The target is thioredoxin from Opitutaceae.

Target sequence: MESTSSLVSHATVADFASVALDASADRLVLVDFWAGWCGPCKAMSPVLDEIASTHPDTVKVVKVDVDSEQKLALDHGIRALPTLLLIKDRAVVKQLVGLQSAAAISEAVAAA

Starting antibody Fv: VH: EVQLVQSGPELKKPGASVKVSCKASGYTFKSFALNWVRQAPGQGLEWMGWINTKPGEPTYADDFKGRFVFSLDTSVSTAYLQISSLKAEDTAVYYCERGFEDDNWGQGTLVTVSS VL: DIQVTQSPSSLSASVGDRVTITCITSTDDITARNWYQQKPGKVPKLLISGATSLLPGVPSRFSGSGSGTDFTLTISSLQPEDVATYYCLQGKSGIWTFGQGTKVEIK

Predicted structure:
Amino acid sequence: MESTSSLVSHATVADFASVALDASADRLVLVDFWAGWCGPCKAMSPVLDEIASTHPDTVKVVKVDVDSEQKLALDHGIRALPTLLLIKDRAVVKQLVGLQSAAAISEAVAAA
Amino acid sequence: EVQLVQSGPELKKPGASVKVSCKASGYTFKSFALNWVRQAPGQGLEWMGWINTKPGEPTYADDFKGRFVFSLDTSVSTAYLQISSLKAEDTAVYYCERGFEDDNWGQGTLVTVSS
Amino acid sequence: DIQVTQSPSSLSASVGDRVTITCITSTDDITARNWYQQKPGKVPKLLISGATSLLPGVPSRFSGSGSGTDFTLTISSLQPEDVATYYCLQGKSGIWTFGQGTKVEIK
């Protein structure tokens, strides 16, 4: 078992274009900006794990640890955690800031 | 409480150098990048660039590649902006800013360049 | 290299008026889209991140909208304390650019 699941990828500045932007041509990519000291981020992690496992052909989850990936956070203007970016066809189509319920995330995914 | 405390105002002649400091407290310094922003008198904000604090790699906006150098001393949680070969048009307030969470700005450092 | 055009450069409005400030960018790539307020003699303050997300403590009369190249800041009912210069910020690949600012005054 990888650190979370094989359906959830972790990104760095070096591979973000591949694992998130390029992948968004085939599936809706949910990019989760998080940190280990962030309680609400930890609360949202199981929700994202479930979404990845339930919709593996249509949704991909990518996680970015802002403690080690300051450039990615800055590049995307991330100012609060957690922040979830929904990316489709290499464009951010939705941003959700703060702790989100499974229902809120599912609604955003359906509308994308 | 997160604080960014900058060094005091500087009066310099053209051709000199200046080093502005930005001392951080109230958070883990190496967890957050720092931005530098310039505002000339009566003018708008200009984003100069940022420096990540892990590993200390700067990124500069195009207009600030050259005479402007960002650096760190992580042992004292301090970021620096050095400007060499000062010109009159470098007269401005220089801000450091932690671009994350509560949007923390330093108080600004006025650098005045005049003959 | 991102070009950001903010309009208007200044405006004067009455208390209670709806105010809209527009930022137009040269690209619609994935970018940071922020709005800042700077009151006279004060340091700037972030109001909105990600085009639409209000920061904690920002009054609900402020809102942001837009995607692609056009983004707006709206003040639904202008108040005396909203007298300030407003800046948009957009960036791509770790390079950010402020708009030139919009000075908002009460007439």

All structures and binding changes described here are computed predictions, and none has been observed experimentally.

The first design, H:G99→I in CDR-H3, ranks higher than the start and becomes the reference. (H: and L: mark the heavy and light chains, target residues have no prefix, and each chain is numbered sequentially.) The glycine offers only a backbone hydrogen bond to R79, whereas isoleucine packs against both L74 and R79. Next door, H:F100 leaves W37 and picks up Q70, A73 and L74. Better hydrophobic coverage of this helix probably outweighs the lost hydrogen bonds, which include one from the H:K30 backbone to Q70.

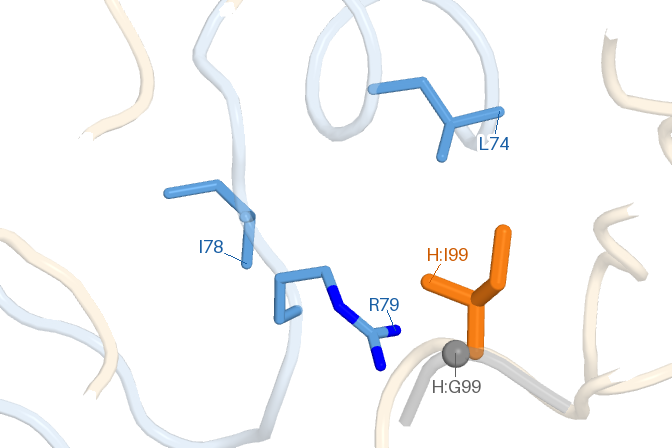
H:G99→I beside L74, I78 and R79, with the old side chain in gray, the new one in orange and target residues in blue. These views use one predicted model apiece and draw its polar contacts as dashes; the text follows the consensus of the predictions, so the two can differ.

H:F32→H + H:K54→R ranks about level with the reference and is not kept. In CDR-H1, histidine rests on W37 as phenylalanine does. In CDR-H2, arginine retains the salt bridge to D67 and also hydrogen-bonds to its backbone, though H:S31 loses its own bond to D67. Both swaps preserve the essential chemistry, a flat ring and a long cation, which may be why little changes.

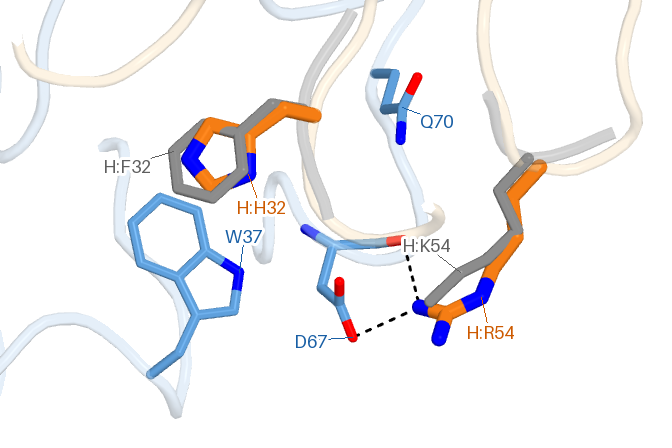
H:F32→H + H:K54→R with W37, D67 and Q70.

With H:W50→R in CDR-H2, the ranking is essentially unchanged, so the reference stays. Tryptophan lies against K71 and L74. Arginine keeps the L74 contact, gives up K71 and forms a salt bridge with D75. It looks like an even trade, since an exposed ion pair often gains little after paying to shed its water.

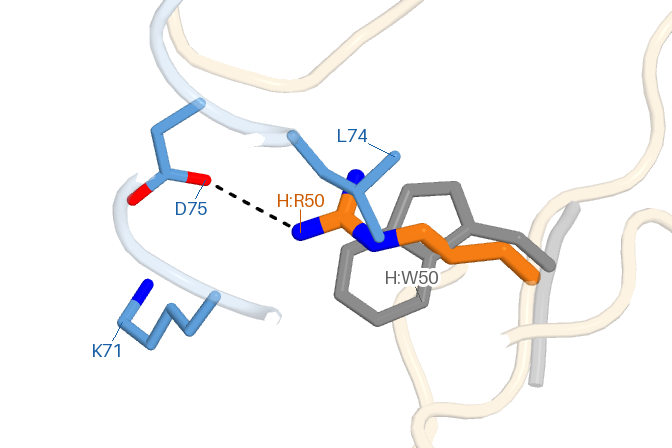
H:W50→R with K71, L74 and D75.

H:E97→G + L:S53→L ranks far lower and is dropped. In the reference, H:E97 in CDR-H3 forms a salt bridge with R79, and L:S53 in CDR-L2 touches V97. The mutant cannot be placed reliably on the target, so there are no new contacts to interpret. Removing a charge partner of R79 is a plausible cause, but the two mutations cannot be separated.

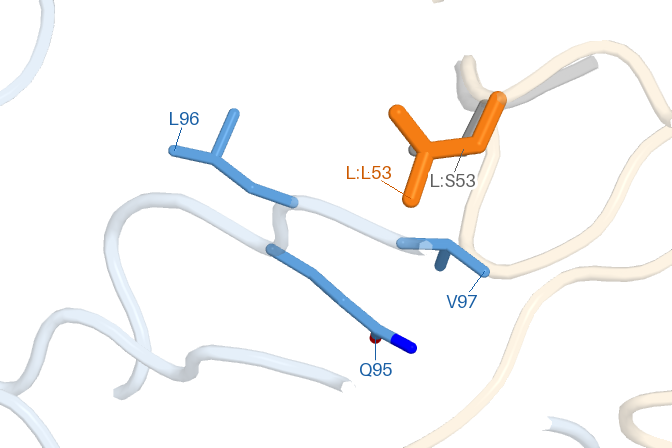
L:S53→L, overlaid on the earlier pose, near Q95, L96 and V97.

L:G94→L in CDR-L3 leaves the ranking about where it was and is not carried forward. Leucine preserves the backbone hydrogen bond to D75 and adds packing against K71, L74 and D75. There is evidently room for it, but the extra contact brings no predicted benefit.

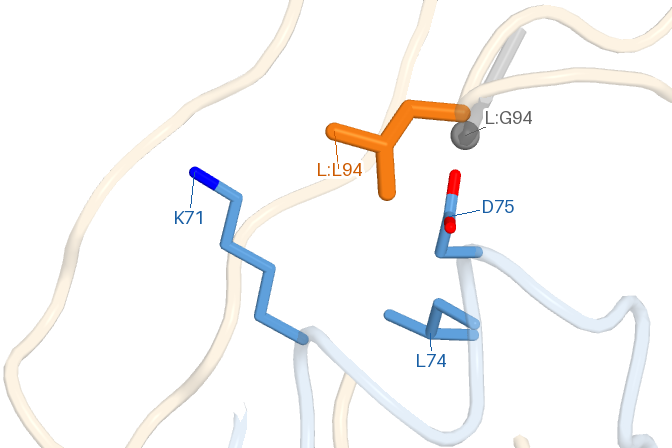
L:G94→L with K71, L74 and D75.

The pair H:S31→E + H:E97→S ranks much lower, again without a trustworthy pose, and is discarded. H:S31 in CDR-H1 normally sits against W37 and hydrogen-bonds to both W37 and D67, so glutamate there could be repelled by D67. Serine at H:97, meanwhile, cannot replace the salt bridge to R79. Both designs lacking H:E97 fall sharply, which suggests that it matters, although each carries a second mutation.

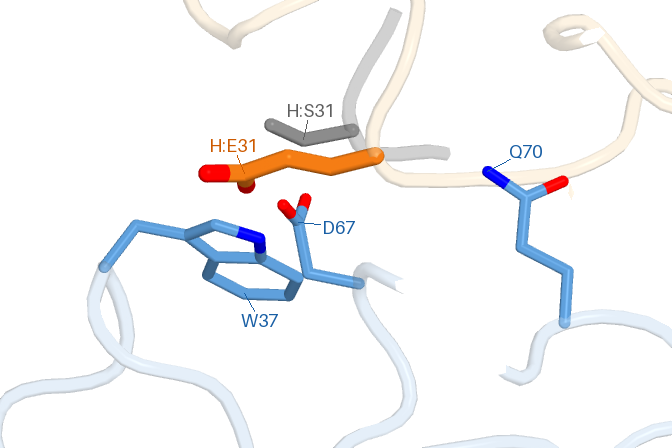
H:S31→E, overlaid on the earlier pose, near W37, D67 and Q70.

L:W96→F in CDR-L3 ranks higher, giving a new reference that also carries H:I99. Tryptophan contacts L74 and R79, while the smaller ring contacts L74 and G77. Around it, H:W50 gains packing on Q70, H:K30 regains its backbone bond to Q70, and the backbone bond to D75 passes from L:G94 to L:S93. Phenylalanine may let the loop settle more snugly against the end of the helix.

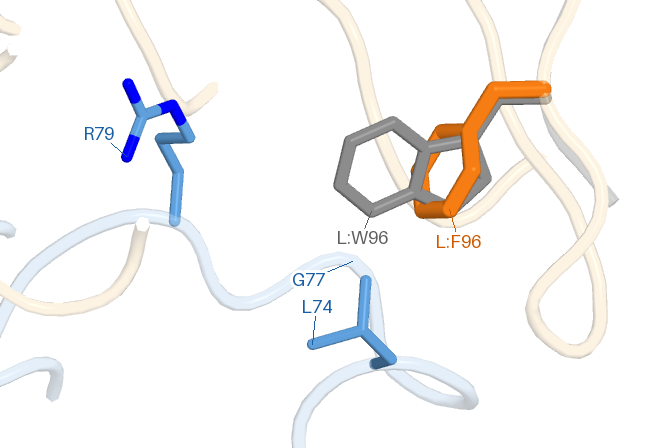
L:W96→F with L74, G77 and R79.

H:K54→G ranks lower, and the lysine stays. Its long, charged side chain makes a salt bridge with D67 and a hydrogen bond to that residue's backbone, while glycine merely grazes Q70. Given that arginine is tolerated here, the likely requirement is a positive charge that can reach D67.

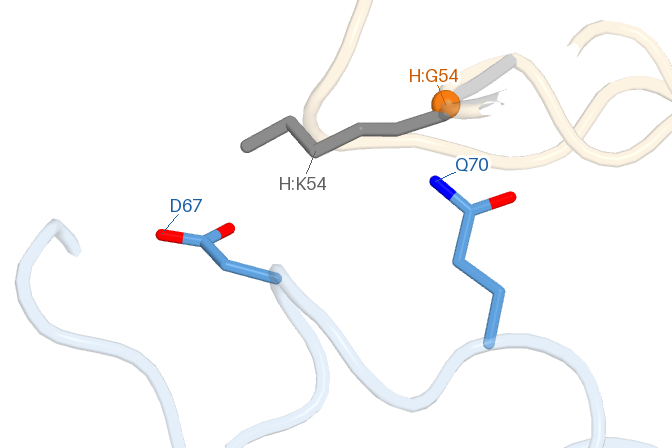
H:K54→G with D67 and Q70.

L:S49→A + L:S53→W ranks higher, and both mutations join the reference. At framework position L:49, alanine packs against R79 just as serine does. At L:53, serine reaches only V97, but tryptophan spreads across A80, V97 and G98. A broad ring suits this patch of small, nonpolar residues and is the more visible change, though neither mutation is tested alone.

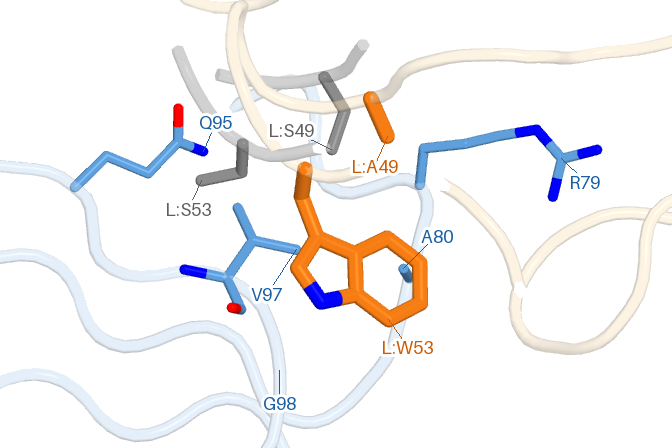
L:S49→A + L:S53→W with R79, A80, Q95, V97 and G98.

With L:A32→F in CDR-L1, the design ranks far lower and is set aside. Alanine sits against G77. Phenylalanine touches both G77 and L74, but L:F96 loses its G77 contact, and the hydrogen bonds from L:S93 to D75 and from H:K54 to the D67 backbone disappear. Others form, including one between the H:E101 and R79 backbones. The ring may crowd a spot that L:F96 already fills, although the contacts alone do not explain so large a drop.

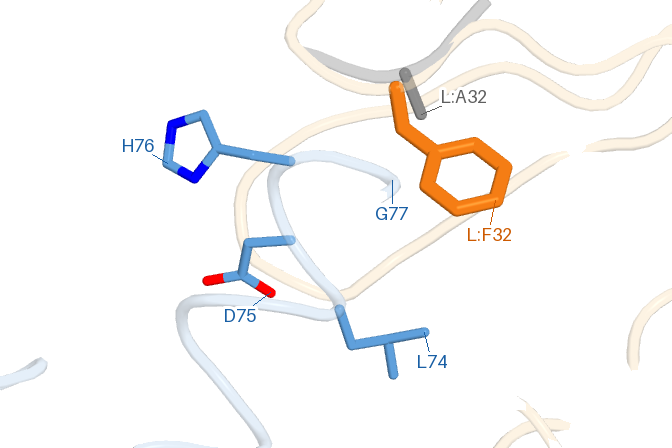
L:A32→F with L74, D75, H76 and G77.

H:I99→L + L:G50→I also ranks far below the reference and is not kept. Leucine holds on to L74 but loses isoleucine's packing against R79, and H:F100 shifts from Q70 and L74 toward L81. In CDR-L2, L:G50 only brushes Q95 and V97, whereas isoleucine presses on H76 and G77. New hydrogen bonds to R79 from H:E101 and L:Y36 do not compensate. Altered branching at H:99, added bulk at L:50, or both could be disturbing the central packing.

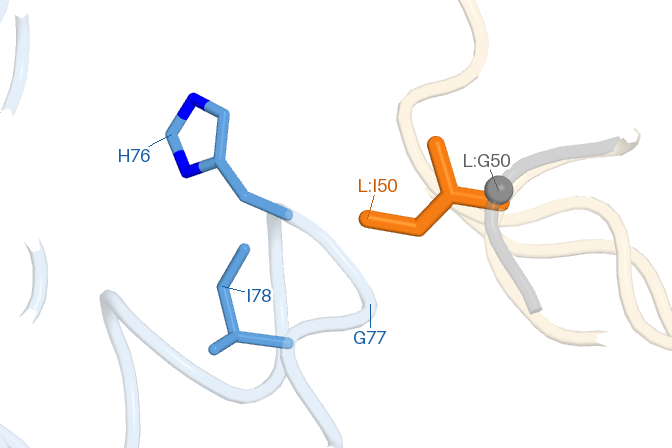
L:G50→I with H76, G77 and I78.

L:G94→R ranks much lower, so glycine remains. In the current reference, this glycine makes a backbone-to-backbone hydrogen bond with L74. Arginine loses that bond and lies against D75 without forming a salt bridge. Contacts appear elsewhere, but L:T31 comes off H76, L:A32 off G77 and H:W50 off Q70. Leucine is tolerated here in an earlier reference, so simply having a side chain is unlikely to be the problem. Arginine's length or unpaired charge may be.

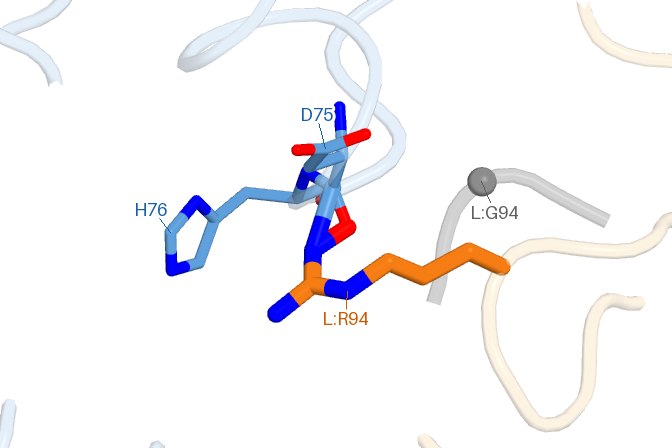
L:G94→R with D75 and H76.

H:D102→A in CDR-H3 makes no real difference to the ranking, and the reference stands. The aspartate has only marginal contact with R79, and alanine has no consistent contact with the target. L:F96 loses its packing on L74 at no apparent cost. Unlike H:E97 and H:D103, this acid is not salt-bridged to R79, which probably explains why it is dispensable.

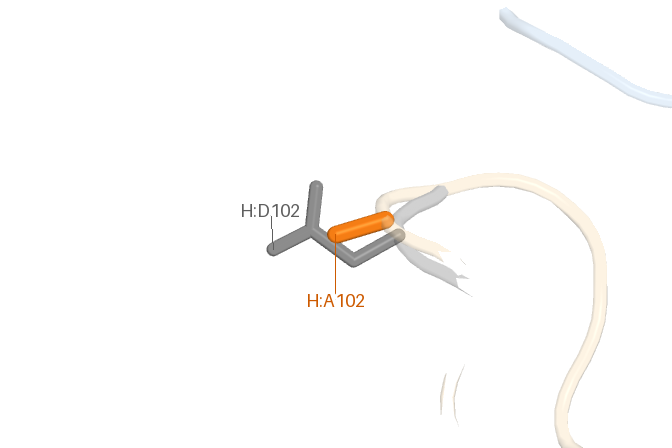
H:D102→A, with no target residue close enough to be drawn.

H:F32→S ranks lower and is left behind. Phenylalanine packs against W37, while serine loses that contact and scarcely reaches Q70. H:S31 also loses its hydrogen bond to D67, and L:A49 its contact with R79, although H:A33 gains a backbone bond to Q70. Together with the tolerated histidine, this suggests that W37 is best met by a ring.

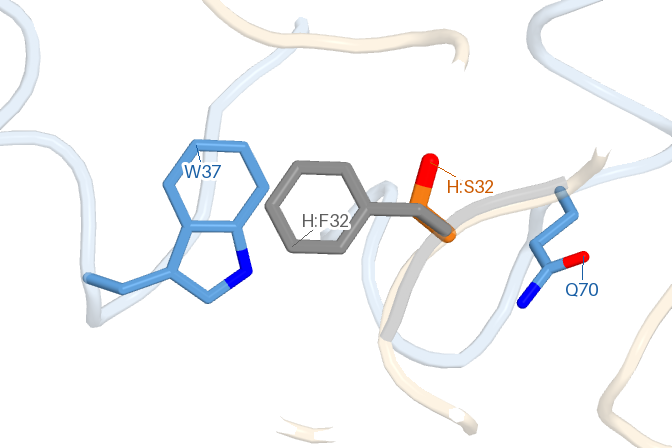
H:F32→S with W37 and Q70.

For H:K54→T, the ranking is far lower, and lysine is again retained. Threonine is short and neutral, loses both interactions with D67 and finds no lasting partner. The whole pose shifts, and light-chain contacts with D75, G77 and R79 are lost. This supports the need for a long cation, but the contacts do not show why threonine is so much more damaging than glycine.

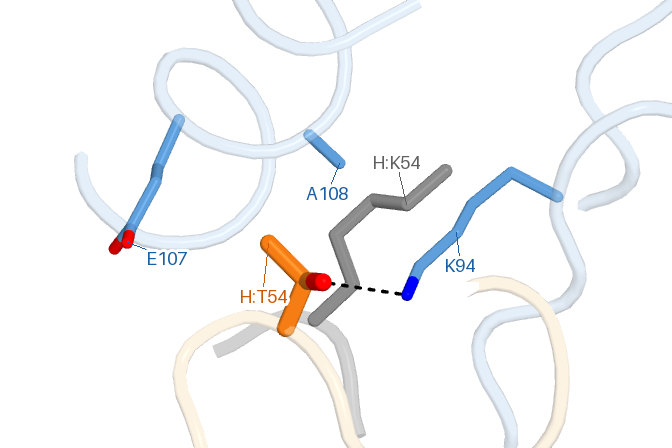
H:K54→T, with the old binder overlaid on the new pose, near K94, E107 and A108.

The best design overall is H:G99→I + L:S49→A + L:S53→W + L:W96→F. It ranks far higher than the start, and its interface is predicted with confidence.

Final sequence: VH: EVQLVQSGPELKKPGASVKVSCKASGYTFKSFALNWVRQAPGQGLEWMGWINTKPGEPTYADDFKGRFVFSLDTSVSTAYLQISSLKAEDTAVYYCERIFEDDNWGQGTLVTVSS VL: DIQVTQSPSSLSASVGDRVTITCITSTDDITARNWYQQKPGKVPKLLIAGATWLLPGVPSRFSGSGSGTDFTLTISSLQPEDVATYYCLQGKSGIFTFGQGTKVEIK

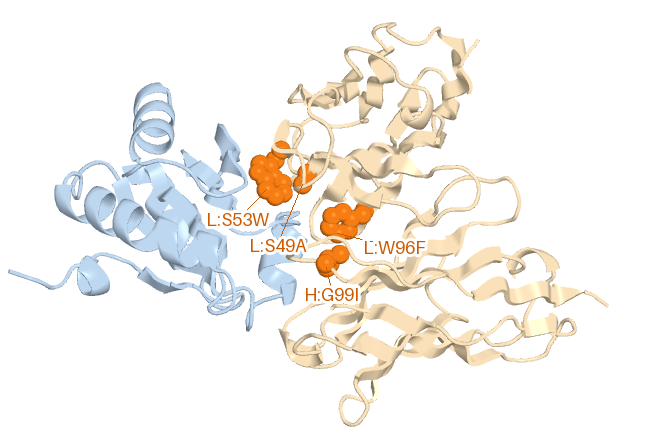
The final complex, with the target in pale blue, the binder in pale orange and the side chains that differ from the start as orange spheres.

For this target, the predictions favor a well-fitted hydrophobic center over L74 and its neighbors, supplied by H:I99, H:F100 and L:F96 and bordered by H:W50. Charged partners flank it: H:E97 and H:D103 meet R79, and lysine or arginine at H:54 reaches D67. Q70 takes hydrogen bonds from H:K30 and H:T53, while L:S93 and L:G94 bond to the backbone of D75 and L74. The predictions also favor a ring at H:32 against W37 and, in combination with L:A49, a tryptophan at L:53 over A80, V97 and G98.

They disfavor short, neutral residues at H:54, serine at H:32, a bulky ring at L:32 and arginine at L:94. Removing H:E97, placing an acid at H:31, changing H:I99 to leucine and enlarging L:G50 all look risky, though that evidence comes only from paired mutations. Added contact is favored only where it fits without displacing the packing already in place.